# Editing a minibinder against Translin

The target is Translin from Rhodospirillaceae.

Target sequence: MAPPLPPEARVTQELENFLHLLEARIEALSQSATVLQRHGEHPPRFADYARTRSLTSECLAFSIVIERRIDLLPEAKKATALDRFDSLTVLIWATLLDCSLTFLKAIAKEEYLPLGSREVFLHEIKTLYDAYNTLIQDRYFHKVEEETLRKCKSAEKILHEIIERAPRLLDLSAPESP

Starting binder sequence: MKKLSPEEKRKIIKEVYKKLKKAYKKGDKKKLNEIGKDFKSKFGGNDEIGRFLLIIVIIMLFFIKRR

Co-folded model of the target and the binder:
């Protein structure tokens, strides 16, 4: 029968466990995003898209729990934990930026929805915005790779285009043609 | 309650968007939020038109903040 950990050691161990779980989920998200972004003559399969969305939800849910656990750490350990957590946060949003950017560029070029749903289109616009808005924050700036910053500039251009073409973009997704 | 035709939806979208774009060009954050609340009450939370236009308002407010 093992003795219980002291309270501070228990909090630190629980956080380390959650960070390992998040890292595993980010790896799965990255692999899923790679499959989703593989292109050929066919649009992405809905099952692959649904898996990426599910993994995204899991990563974001773990992020909430981890942020709360960091607040409970001994002060001496908070800075290191936050630095690691911020790096993982950047990886999540950089992956989502890339996925949404690729998806929306394909729609703009082909003028149709590969997955046939307005809900998917609206979700990807919101994801692109959330990723862009997050990655340009001062908190994350120094952790964002140059390639991701170039993709942020592309995302900015797309978001401006969405504003300018908003009524037309909604019509392109409409199924009411005879 | 009458279901809106695609043509009626298109007309409403153009009308609201015209108001949004005018406020956006002026950098009028208060007007953008006011217009957003107005059409949200008309379309409800689950309507695709309402959600799309809300996303547009969010993006417009974001770019105004960065000016």
């Amino acid at each position: 029968m093992a003795p219980p950990l002291p309270p501070e050691a228990r909090v630190t161990q629980e956080l380390e466990n959650f960070l390992h779980l998040l890292e595993a989920r980010i790896e799965a998200l990255s692999q899923s995003a790679t499959v989703l972004q593989r292109h050929g003559e066919h649009p992405p399969r809905f099952a692959d898209y649904a898996r990426t969305r599910s993994l995204t939800s899991e990563c974001l849910a773990f992020s909430i729990v981890i942020e709360r656990r960091i607040d409970l750490l001994p002060e001496a350990k908070k800075a290191t934990a936050l630095d690691r957590f911020d790096s993982l946060t950047v990886l999540i949003w950089a992956t989502l930026l890339d996925c949404s950017l690729t998806f929306l560029k394909a729609i703009a070029k082909e003028e149709y929805l590969p997955l046939g749903s307005r809900e998917v289109f609206l979700h990807e616009i919101k994801t692109l915005y959330d990723a862009y808005n997050t990655l340009i924050q001062d908190r994350y700036f120094h952790k964002v790779e140059e390639e991701t910053l170039r993709k942020c500039k592309s995302a900015e251009k797309i978001l401006h285009e969405i504003i300018e073409r908003a009524p037309r973009l909604l019509d392109l997704s409409a199924p009411e043609s005879p | 309650m009458k279901k809106l035709s695609p043509e009626e939806k298109r007309k409403i979208i153009k009308e609201v968007y015209k108001k949004l774009k005018k406020a956006y060009k002026k950098g009028d954050k208060k007007k953008l939020n006011e217009i957003g609340k107005d059409f949200k009450s008309k379309f409800g939370g689950n309507d695709e038109i309402g959600r799309f236009l809300l996303i547009i308002v969010i993006i417009m407010l974001f770019f105004i903040k960065r000016r």

All structures and effects on binding described here are computed by a model rather than measured.

## The aromatic face of helix 3

According to the prediction, F52Q/F63L makes the binder far worse at holding the target. In the starting design, which is the first template, F52 rests against target L122, A166 and L170, while F63 lies against target E156, L159, H160 and I163. The variant yields no reliable model of the complex, so there are no new contacts to inspect. Losing two large nonpolar rings probably removes too much packing, though the cost cannot be divided between them.

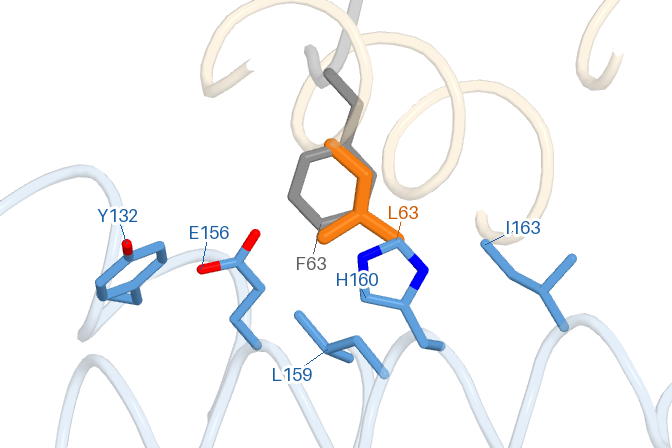
F63L beside target E156, L159, H160 and I163, with the old side chain in gray, the new one in orange and target residues in blue. Dashes in these pictures mark polar contacts in a single prediction; the description keeps to bonds found in a majority of the models.

With K21Y/E48Y, affinity for the target will probably increase. Binder E48 forms a salt bridge with target R118 but also sits near the like charge of E119. Y48 removes that repulsion, packs against target R118, L122 and S173, and hydrogen-bonds to S173 and the R118 backbone. On helix 1, Y21 trades a salt bridge with target E164 for a hydrogen bond to it, plus packing on I163 and E164. Both tyrosines plausibly help by covering surface while keeping a polar contact. This variant becomes the template.

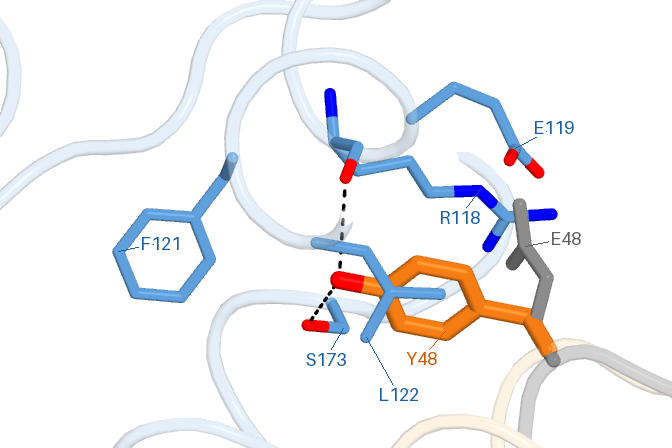
E48Y with target R118, E119, L122 and S173.

Scoring Y48D/R51N/F62W suggests much poorer binding to the target. D48 gives up the tyrosine's contacts and puts a negative charge back near target E119, while N51 loses the arginine's salt bridge to that same residue. W62 gains a hydrogen bond to target N133, but neither it nor binder R66 packs on I136 any longer. The less favorable charge around E119 is one likely cause among several, and the template is kept.

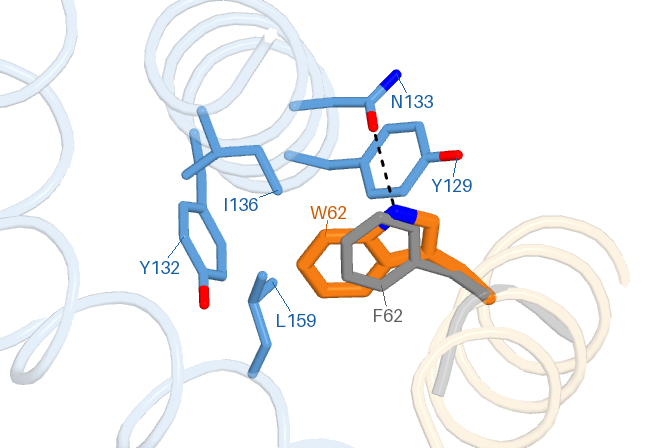
F62W with target Y129, Y132, N133 and I136.

## Helices 1 and 3 around target I163 to L170

Were the binder to take on Y17H/L53I, the predicted result would be essentially no change in binding. H17 keeps the tyrosine's hydrogen bond to the backbone of target I163, adds one to the E164 backbone, and packs on E164 and P167. I53 loses the leucine's contact with target L170, although binder I13 and Y48 now pack there. Gains and losses may simply cancel, and neither edit is carried forward.

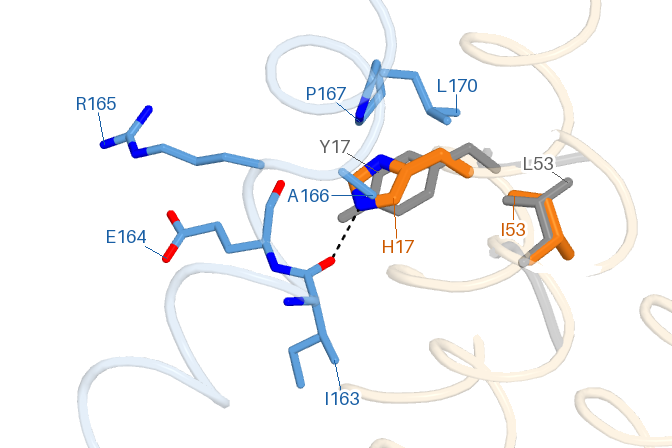
Y17H and L53I with target I163, E164, P167 and L170.

Binding-wise, the F52Y/I58F/F62Y variant is predicted to be severely impaired. In the template, F52 sits among target F121, L122, I125, A166, L169 and L170, a nonpolar pocket. Y52 hydrogen-bonds to the A166 backbone but loses I125 and L169. F58 only grazes target Y129, where the isoleucine packs, and Y62 loses target I136. All three side chains grow and all three lose contacts, suggesting that the added bulk fits poorly. The template stands.

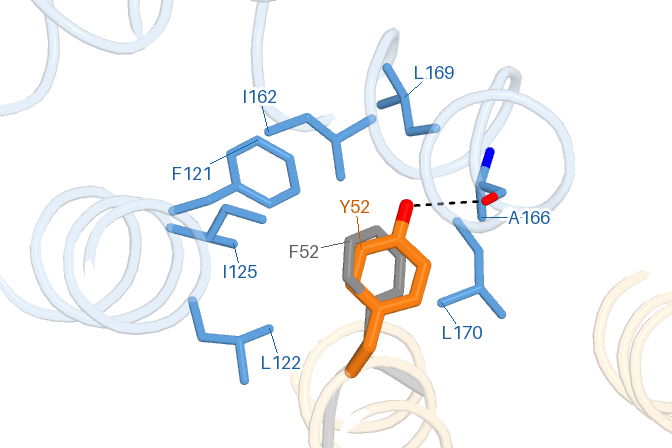
F52Y among target F121, L122, I125, A166, L169 and L170.

The prediction is that I13T/L53Y/I59L leaves the binder about as good at holding the target. I13 has only a glancing contact with target L170 in this template, so threonine has little to lose. Y53 packs on L170 as the leucine does, and L59 keeps the isoleucine's partners, target Y129, L159 and I163. Those two edits preserve nonpolar packing, which may explain the tolerance. The template does not change.

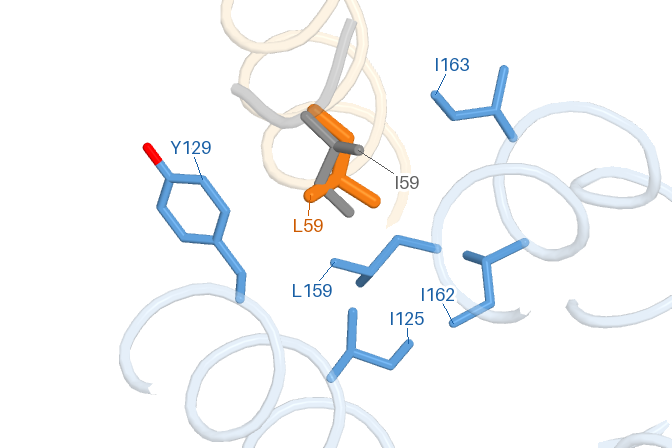
I59L with target Y129, L159 and I163.

In the event of R10K/F52R/F63Y, affinity will probably fall steeply. The template's R10 only brushes target D171, so lysine seems a mild change. R52, however, brings a charge to the position that fills the nonpolar pocket, and Y63 adds a hydroxyl to a ring that packs on target L159 and I163. The model cannot place this binder with confidence, so these explanations rest on chemistry alone. The variant is set aside.

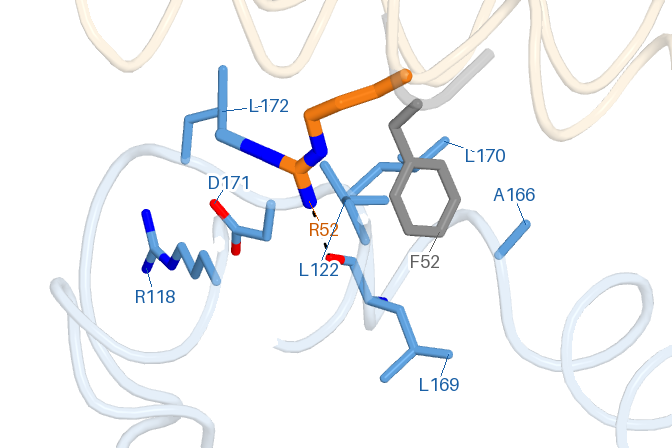
F52R with target L122, A166, L169 and L170.

Evaluating P6D/Y17H/I55L in the model suggests better binding to the target. H17 again hydrogen-bonds to the backbone of both target I163 and E164. L55 keeps the contact with target K126 and shifts from L122 to I125, while D6 just reaches target E176, where proline has no steady partner. Helix 1 also gains packing, with R10 on target D171 and I13 on P167 and L170, although Y21 loses its hydrogen bond to E164. Since Y17H brings no net gain alongside L53I, the credit belongs to the combination. This variant is the new template.

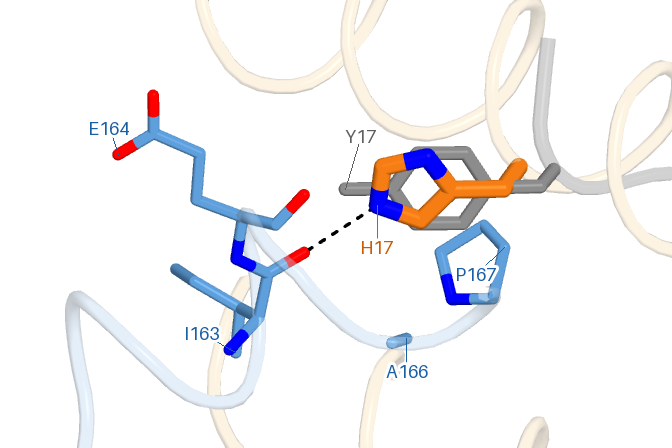
Y17H with target I163, E164, A166 and P167.

If the binder took on Y21F/I56Y, the expected result would be a loss of binding. F21 stays on target E164 but leaves I163. I56 fits against target I162, I163 and A166, whereas Y56 exchanges A166 for P167 and hydrogen-bonds to the backbone of I162 and R165. Meanwhile binder Y48 loses its contacts with target L170 and S173. The larger ring at 56 may disturb how helix 3 sits, at a cost that its new hydrogen bonds do not repay. The template is retained.

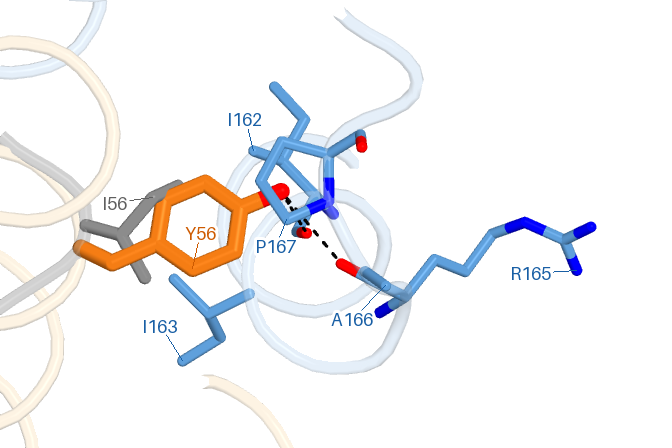
I56Y with target I162, I163, R165, A166 and P167.

## The two ends of the interface

In terms of predicted binding, the K29A/L53I/F62N variant is about unchanged. Position 29, on helix 2, has no steady target contact with either side chain, and this time I53 keeps the packing on target L170. N62 gives up the ring's packing on target Y132 and I136, but stays on Y129 and hydrogen-bonds to N133. This partly polar patch seems able to accept a small polar residue in place of a ring. None of the edits is adopted.

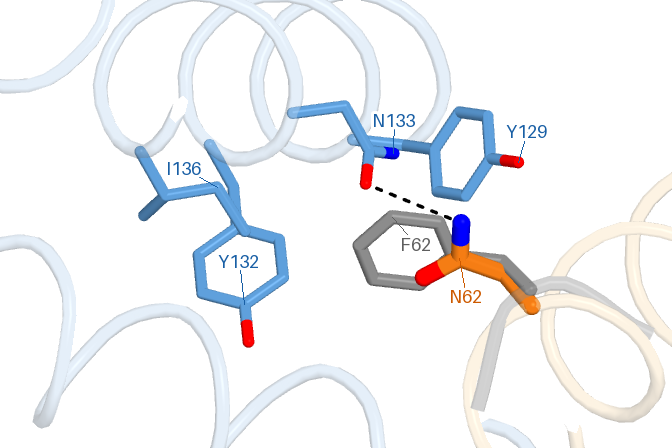
F62N with target Y129, Y132, N133 and I136.

According to the model, Y48F/F63N greatly weakens the binder's hold on the target. F48 keeps all the tyrosine's packing partners but, without a hydroxyl, loses the hydrogen bonds to target S173 and the R118 backbone. N63 retains only a faint touch on target I163 from the broad contact that F63 makes. Either loss could matter, and this pair cannot separate them. The template remains in place.

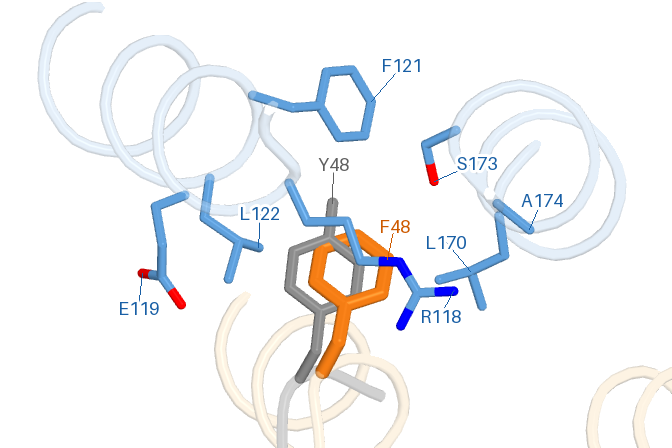
Y48F with target R118, L122, L170 and S173.

Given Y24F/R66I, affinity for the target will probably stay about where it is. F24 packs on target I163 just as the tyrosine does, so the hydroxyl appears dispensable here. I66 only skims target Y132 and I136, whereas the longer arginine packs on I136. That contact near the binder's C-terminus seems to contribute little. The template is unchanged.

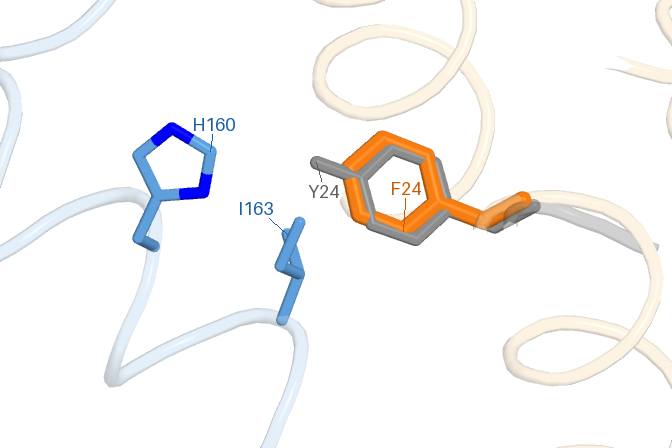
Y24F with target H160 and I163.

## Helix 3 along target Y129 and L170

Scoring I58E/F62N suggests roughly unchanged binding to the target. E58 still packs on target Y129, and adds a backbone hydrogen bond with it and a salt bridge to target K126. N62 again exchanges much of the ring's packing for a hydrogen bond to target N133. The polar contacts appear to make up for what is lost without exceeding it, so the template stays.

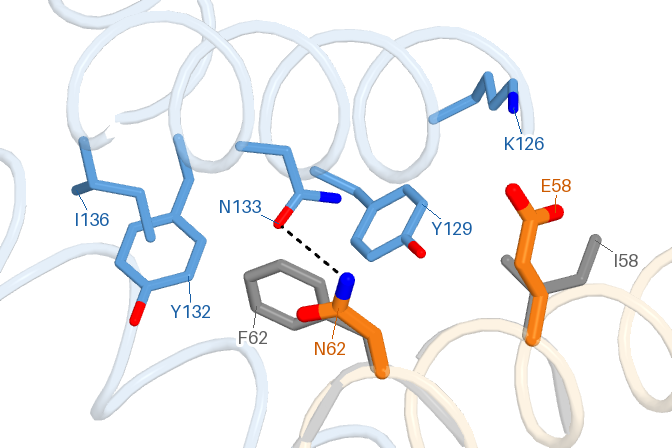
F62N and I58E with target K126, Y129, Y132 and N133.

Were the binder to adopt H17E/F62Y, the model would expect a large loss of binding. E17 keeps the packing on target P167 but loses the histidine's backbone hydrogen bonds, and its charge may be unwelcome near target E164. Y62 hydrogen-bonds to target N133 but again leaves I136. The whole binder shifts, and Y48 loses its hydrogen bonds to target R118 and S173. Because N62 also gives up I136 with no evident penalty, that contact alone is unlikely to explain the drop. The variant is discarded.

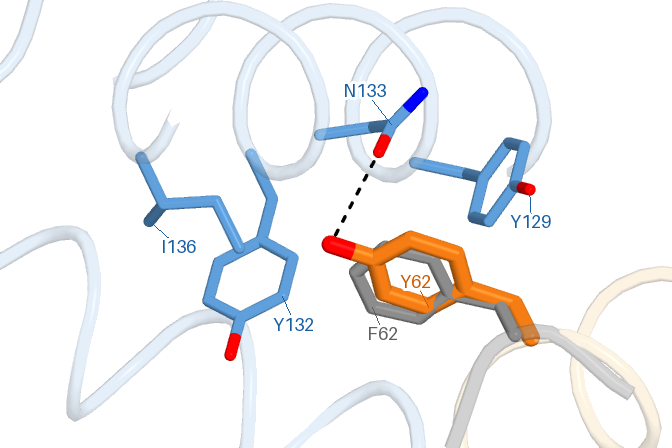
F62Y with target Y129, Y132, N133 and I136.

As for computed binding, the L53M/F62L variant is about level with the template. M53 takes over the leucine's contact with target L170. L62 packs on target Y129, Y132 and N133 without reaching I136, and neighboring binder F63 gains a contact with Y132. Position 62 again seems to tolerate a side chain smaller than phenylalanine. Neither edit is kept.

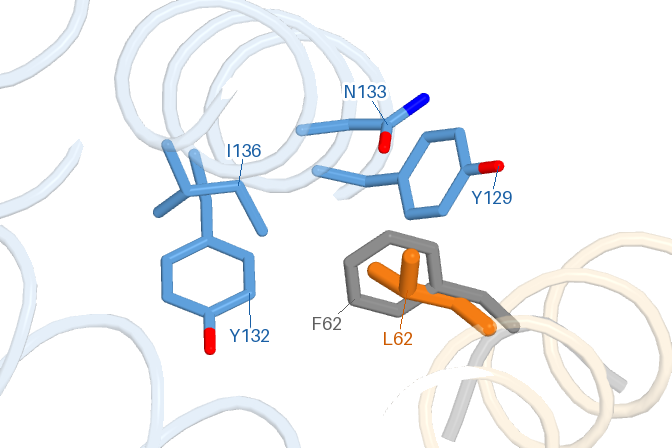
F62L with target Y129, Y132, N133 and I136.

By the prediction, K14R/L53V/I58Q makes the binder worse at holding the target. R14 packs on target P167, which the lysine hardly reaches, but the short V53 loses target L170. Q58 stays on target Y129 without the salt bridge that E58 makes. Binder Y48 also loses its hydrogen bond to the target R118 backbone, and F52 its contact with F121. Earlier variants lose either the L170 contact or that hydrogen bond without a predicted penalty, so the contacts single out no one cause. The template is kept.

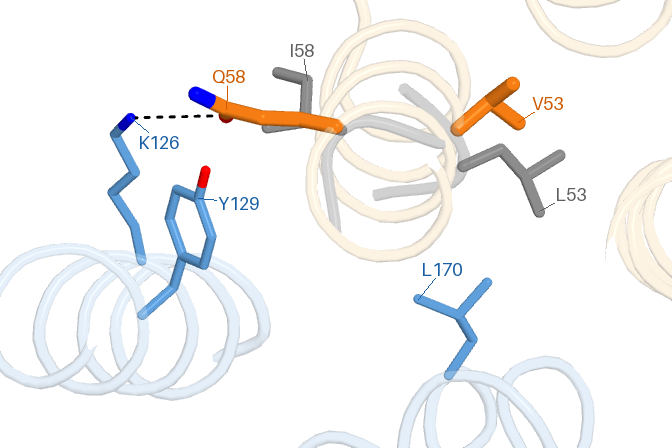
I58Q and L53V with target K126, Y129 and L170.

In the event of Y48E/F63A, affinity for the target will probably decrease sharply. E48 restores the starting salt bridge with target R118, along with the repulsion near E119, and gives up the tyrosine's hydrogen bonds and its packing on L122, L170 and S173. A63 keeps only a slight touch on target H160. Stripping a ring from each end of the helix 3 contact surface plausibly accounts for the drop. The template stands.

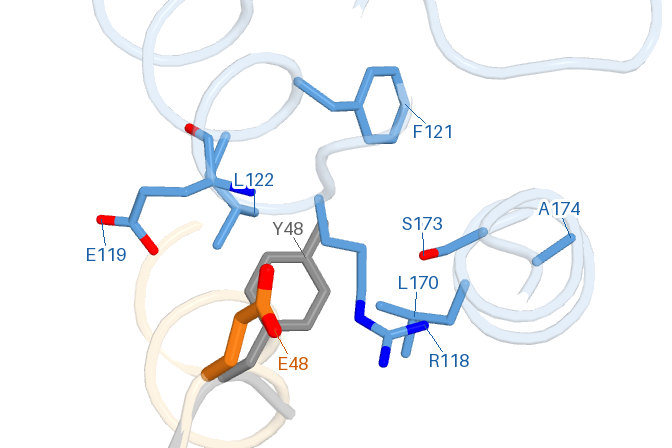
Y48E with target R118, E119, L122, L170 and S173.

## What the target asks of a binder

The best design overall carries P6D/Y17H/K21Y/E48Y/I55L. It has a confidently modelled interface and is predicted to bind far better than the starting design.

Final binder sequence: MKKLSDEEKRKIIKEVHKKLYKAYKKGDKKKLNEIGKDFKSKFGGNDYIGRFLLLIVIIMLFFIKRR

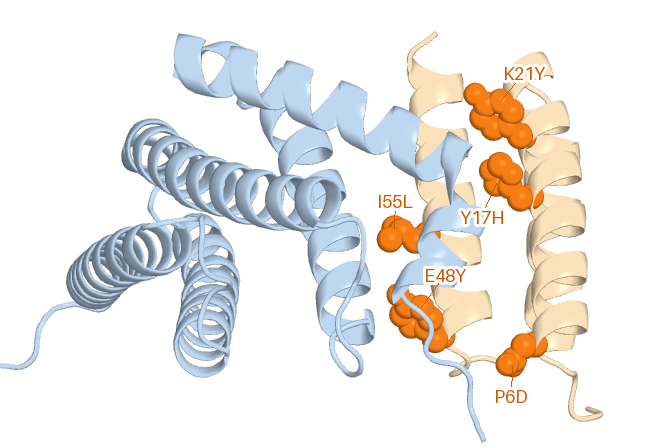
The whole final complex, with the target in pale blue, the binder in pale orange and the side chains that differ from the start as orange spheres.

Every variant combines edits, so preferences at single positions are inferences. The predictions favor a largely nonpolar face on binder helix 3, anchored by three rings. F52 fills the pocket around target F121, L122, I125, A166 and L170, and F63 covers target L159, H160 and I163. Every variant that replaces either one is predicted to bind far worse. At 48 they favor tyrosine, which combines packing with hydrogen bonds to target S173 and the R118 backbone.

Between the rings, the favored side chains are aliphatic: leucine at 55, isoleucine at 56, and isoleucine or leucine at 59. Binder R51 supplies a positive partner for target E119. On helix 1, the predictions favor H17 against the backbone of target I163 and E164, with Y21 packing on the same residues and a ring at 24 on I163.

Other positions look more forgiving. Position 53 accepts isoleucine, methionine or tyrosine, 58 accepts glutamate near target K126, and 62 accepts leucine or asparagine, all without a predicted gain. The predictions argue against acidic residues at 17 and 48, charge or polarity at 52, a smaller or more polar side chain at 63, and extra bulk at 56, 58 or 62.